# Side-chain swaps in a minibinder against biotin carboxyl carrier protein

The target was the biotin carboxyl carrier protein of acetyl-CoA carboxylase from Nostoc sp.

Target sequence: PLDFNEIRQLLTTIAQTDIAEVTLKSDDFELTVRKAVGVNNSVVPVVTAPLSGVVGSGLPSAIPIVAHAAPSPSPEPGTSRAADHAVTSSGSQPGAKIIDQKLAEVASPMVGTFYRAPAPGEAVFVEVGDRIRQGQTVCIIEAMKLMNEIEADVSGQVIEILVQNGEPVEYNQPLMRIKPD

Starting binder sequence: SELDEYLRNIERILRPHVPRRFLRILKRLIRKLVRERRRRLRRVRRRRHGGDEELEELERELRRMRIEIKIRPVPKRGRIRVFKFRFEVDLDD

All structures and binding outcomes described here were computed, not measured.

## P to F at position 16

After the swap of P to F at position 16, the binder was predicted to bind much as before. Its loop residue P16 had only grazed target Y171, and the larger phenylalanine found no lasting partner. The starting design remained the running best.

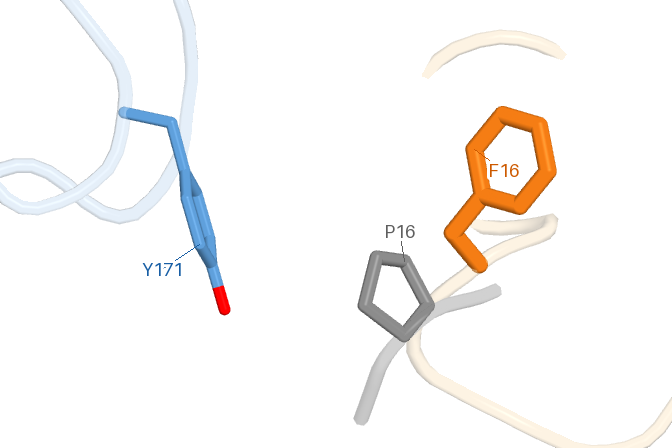
P to F at binder position 16, with the old side chain in gray, the new one in orange and target Y171 in blue. Dashes in these pictures mark polar contacts in a single prediction; the text counts only contacts that most of the models share.

## I to P at position 80

The next mutant carried I to P at position 80, which slightly improved predicted binding. In this binder loop, isoleucine had lain against target A104, E105, V106, A152 and D153 and shared a backbone hydrogen bond with E105. Proline, which lacks an amide hydrogen, kept only the D153 contact.

Those losses did not explain the gain, though proline may have helped by stiffening the loop. The mutant became the running best.

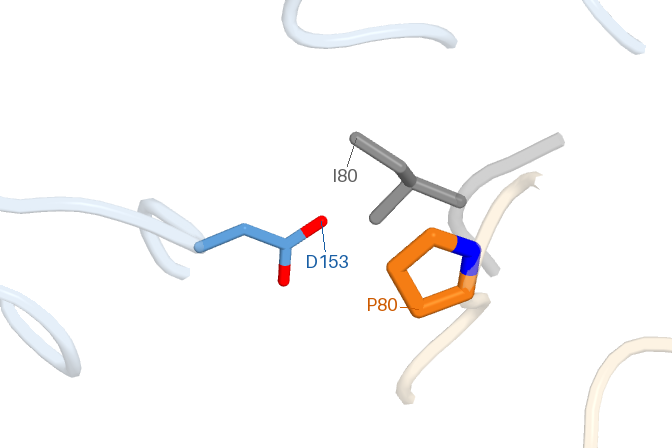
I to P at binder position 80 beside target D153, with the old binder laid onto the new pose.

## F to L at position 85

In the computational screen, F to L at position 85 was predicted to strengthen binding. On the binder's second strand, phenylalanine had touched target L146 and N148, whereas leucine met only N148. Elsewhere, binder Y6 gained a contact with target K145. The smaller, still hydrophobic side chain perhaps let the neighboring surfaces settle together more easily. The swap was carried forward with P80.

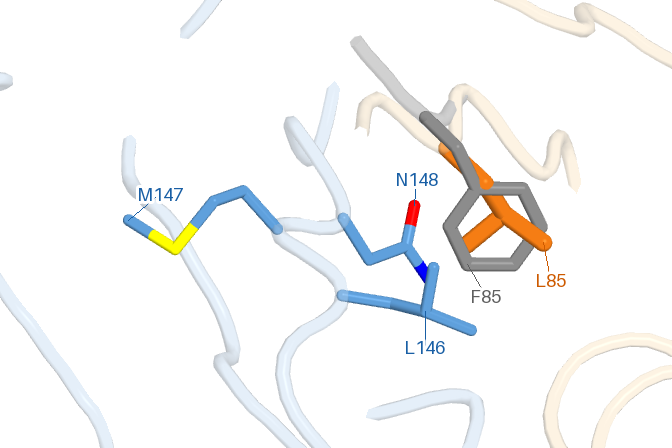
F to L at binder position 85, with target L146, M147 and N148.

## R to E at position 21

Computed against the running best, R to E at position 21 came out flat for binding. The arginine, on the binder's second helix, had rested against target T13, which glutamate scarcely reached. Since even a charge reversal made little difference, that contact probably contributed little. The swap was dropped.

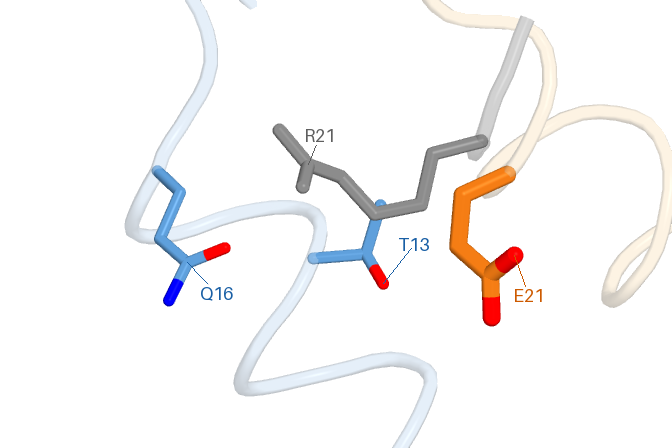
R to E at binder position 21, with target T13 and Q16.

## N to L at position 9

After N to L at position 9, the binder was expected to hold the target about as tightly as before. On its first helix, asparagine had leaned on target M144 and hydrogen-bonded to that residue's backbone. Leucine could not make the bond and instead met target A143 and L146. New hydrophobic contact may have offset the lost polar one, and the running best kept N9.

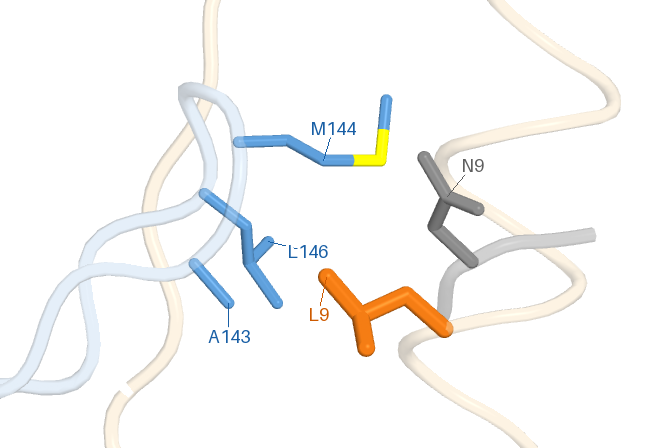
N to L at binder position 9, with target A143, M144 and L146.

## R to H at position 79

Another case was R to H at position 79, which tended to leave modelled binding alone. The arginine in this binder loop had formed a salt bridge with target E105. Histidine, shorter and mostly uncharged, gave that up and lay against target H85. The bridge appeared dispensable or replaceable, and the swap was not retained.

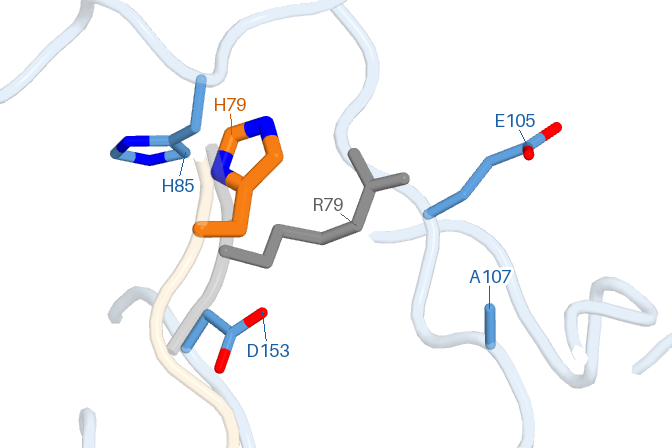
R to H at binder position 79, with target H85, E105, A107 and D153.

## V to N at position 82

In the screen, V to N at position 82 was predicted to tighten binding. Valine in this binder loop had brushed target N148 and E151, and asparagine made similarly faint contact with target P109, so the contacts did not account for the result. Asparagine tolerates backbone shapes that β-branched valine disfavors and may have suited the loop better. N82 joined P80 and L85 in the running best.

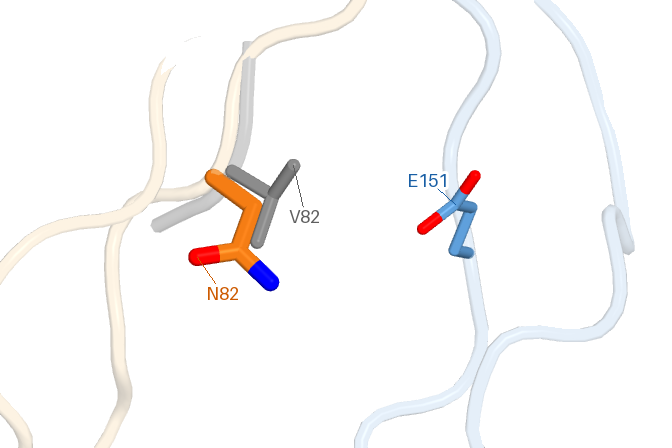
V to N at binder position 82, with target E151.

## F to Y at position 22

Compared with the running best, F to Y at position 22 was strongly negative for computed binding. From the binder's second helix, phenylalanine had nestled among target L10, T13, I14, I19 and V22, and tyrosine had the same neighbors. The likely cost was placing a hydroxyl in a largely hydrophobic pocket, where little could replace its hydrogen bonds to water. Among other shifts, nearby binder I25 lost contact with target L10. The running best kept F22.

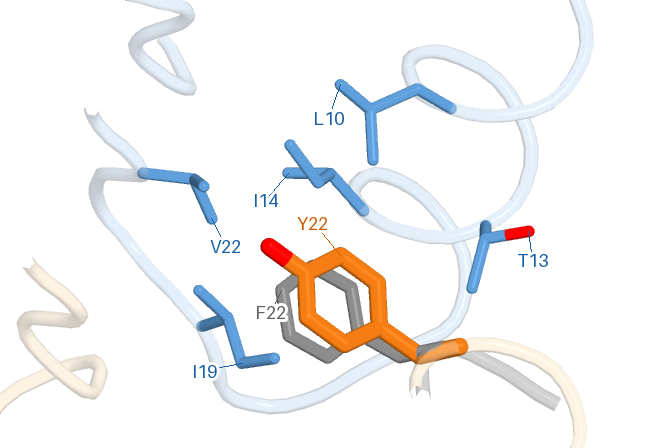
F to Y at binder position 22, with target L10, T13, I14, I19 and V22.

## L to M at position 85

After L to M at position 85, the binder was predicted to bind more loosely. Both side chains touched target N148 from the second strand. However, the contact between binder Y6 and target K145, which had arrived with leucine, disappeared, as did the salt bridges from binder R37 and R40 to target D28.

Leucine had now outperformed both a bulky ring and a flexible, unbranched chain, suggesting that its compact shape mattered beyond hydrophobicity alone. L85 stayed in the binder.

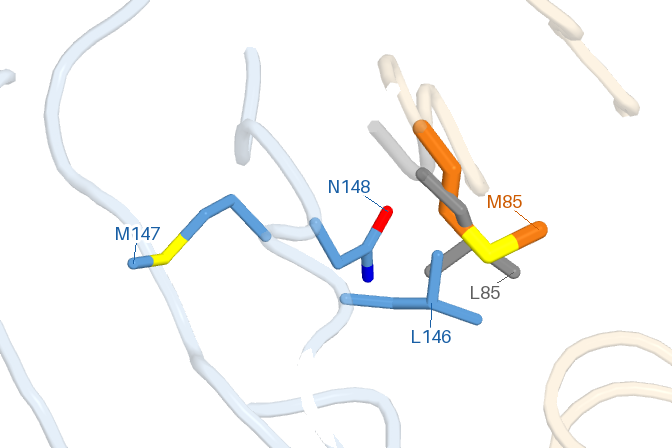
L to M at binder position 85, with target L146, M147 and N148.

## R to I at position 79

Next came R to I at position 79, which had little effect on predicted binding. In the running best of this stage, the loop arginine only skirted target E105 and N172, and isoleucine kept just a glancing contact with N172. As with histidine, the positive charge seemed unnecessary. The mutant was set aside.

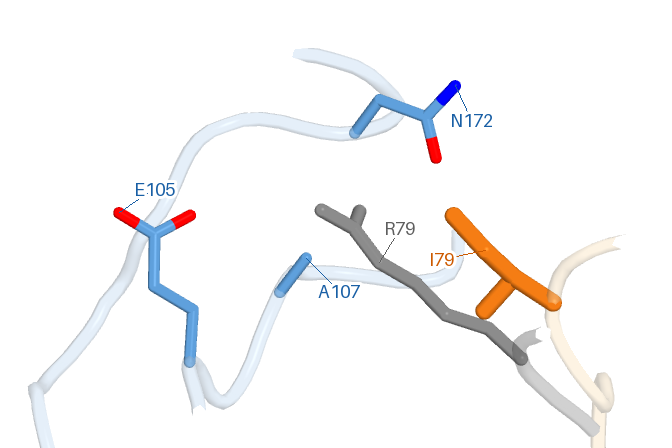
R to I at binder position 79, with target E105, A107 and N172.

## H to F at position 17

In the computational screen, H to F at position 17 was predicted to leave binding unchanged. Histidine in this binder loop had rested on target Y171, and phenylalanine did the same. Either flat ring apparently served, whatever its polarity. The running best retained H17.

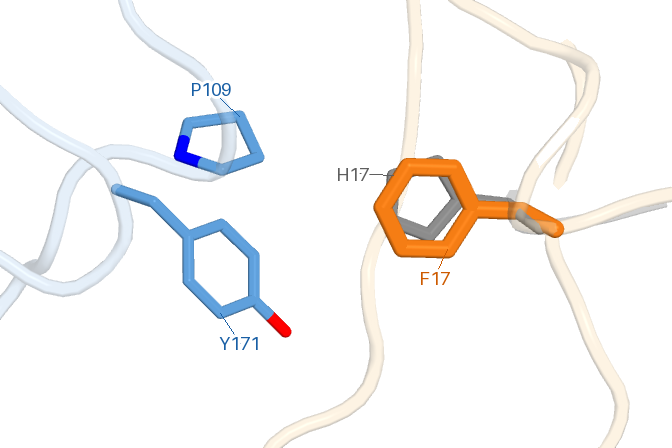
H to F at binder position 17, with target P109 and Y171.

## V to N at position 74

Set against the running best, V to N at position 74 was neutral for computed binding. Both residues, in a binder loop, touched target D18 and A20 and formed a main-chain hydrogen bond with D18. Such a bond needs no particular side chain, which may explain the tolerance. The swap was not carried forward.

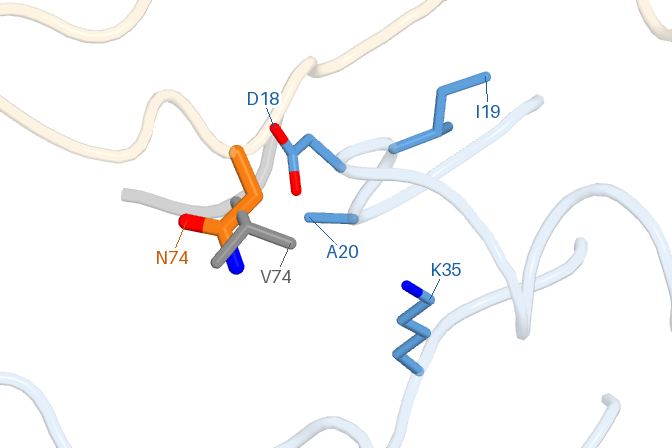
V to N at binder position 74, with target D18, I19, A20 and K35.

## R to E at position 21, alongside N82

After R to E at position 21 was repeated in the binder now carrying N82, predicted binding again stayed about level. The helix arginine's contact with target T13 once more faded to a light touch with glutamate, supporting a peripheral role for this position. The running best was unchanged.

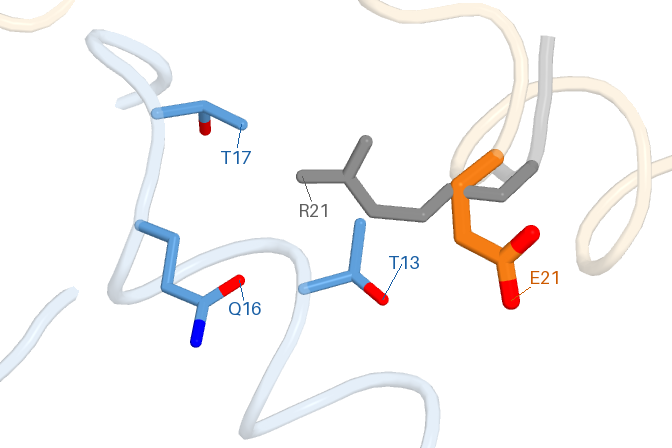
R to E at binder position 21, with target T13, Q16 and T17.

## K to R at position 32

A further mutant carried K to R at position 32, which left modelled binding about where it was. Lysine on the binder's second helix had paired with target E6 and hydrogen-bonded to the backbone of target P1. Arginine traded the P1 bond for contact with target L2 but preserved the salt bridge, plausibly making the two interchangeable. The binder kept K32.

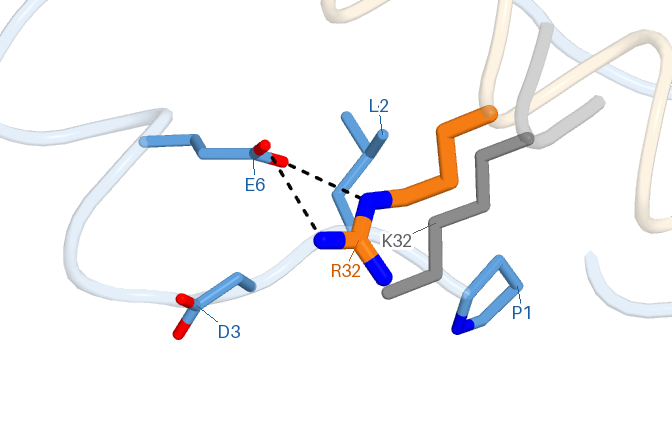
K to R at binder position 32, with target P1, L2, D3 and E6.

## I to Y at position 69

In the screen, I to Y at position 69 was predicted to weaken binding severely. Isoleucine on the binder's first strand had made only marginal contact with target T23 and L24. The mutant could not be placed reliably on the target, so its contacts offered no explanation. A bulky ring may have disturbed the binder's packing or the pairing of its flanking residues, E68 and K70, with the target strand. The swap was discarded.

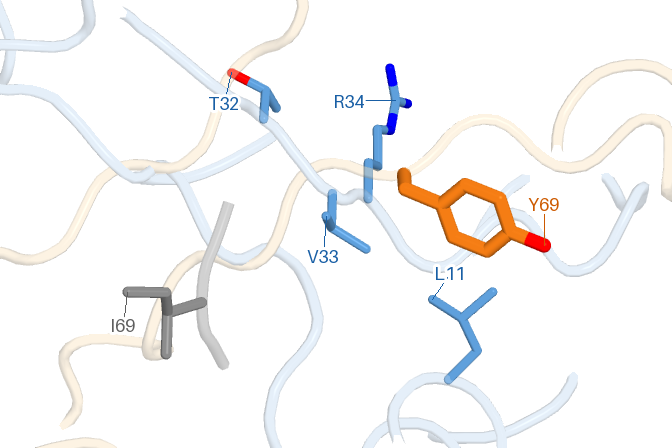
I to Y at binder position 69, with target L11, T32, V33 and R34 and the old binder laid onto the new pose.

## The resulting binder

The overall best design combined I to P at position 80, V to N at position 82 and F to L at position 85. Its predicted binding was far better than that of the starting design, although its interface was modelled with only moderate confidence.

Final binder sequence: SELDEYLRNIERILRPHVPRRFLRILKRLIRKLVRERRRRLRRVRRRRHGGDEELEELERELRRMRIEIKIRPVPKRGRPRNFKLRFEVDLDD

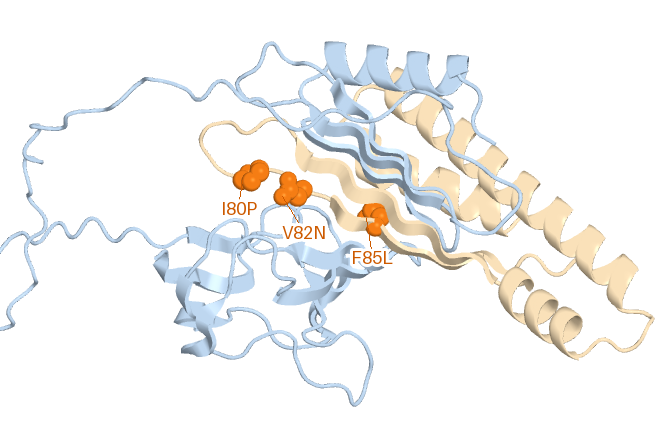
The whole final complex, with the target in pale blue, the binder in pale orange and the side chains that differ from the start as orange spheres.

## What the predictions favored

The favored design covered two hydrophobic areas. Binder F22 filled the pocket lined by target L10, I14, I19 and V22, with binder I25, L29, I30 and L33 extending that surface. Binder Y6, I10, I13 and F87 gathered around target L146. Backbone hydrogen bonds tied binder positions 68, 70, 72 and 74 to the target stretch from D18 to K25, and binder positions 84 and 86 to target E149 and M147. Basic binder residues, including K32, R37, R72 and K84, met acidic target partners. Most of these roles were inferred from the structures and never tested by a swap.

The predicted gains all came from the binder's second strand and the loop before it: proline at 80 (a slight gain), asparagine at 82 and a compact leucine at 85. None enlarged its own contact with the target, suggesting that local shape mattered more there. Binder positions 9, 16, 17, 21, 32, 74 and 79 accepted the swaps tried without benefit. The predictions argued against phenylalanine or methionine at 85, and most strongly against tyrosine in place of the nonpolar ring at 22 or the isoleucine at 69.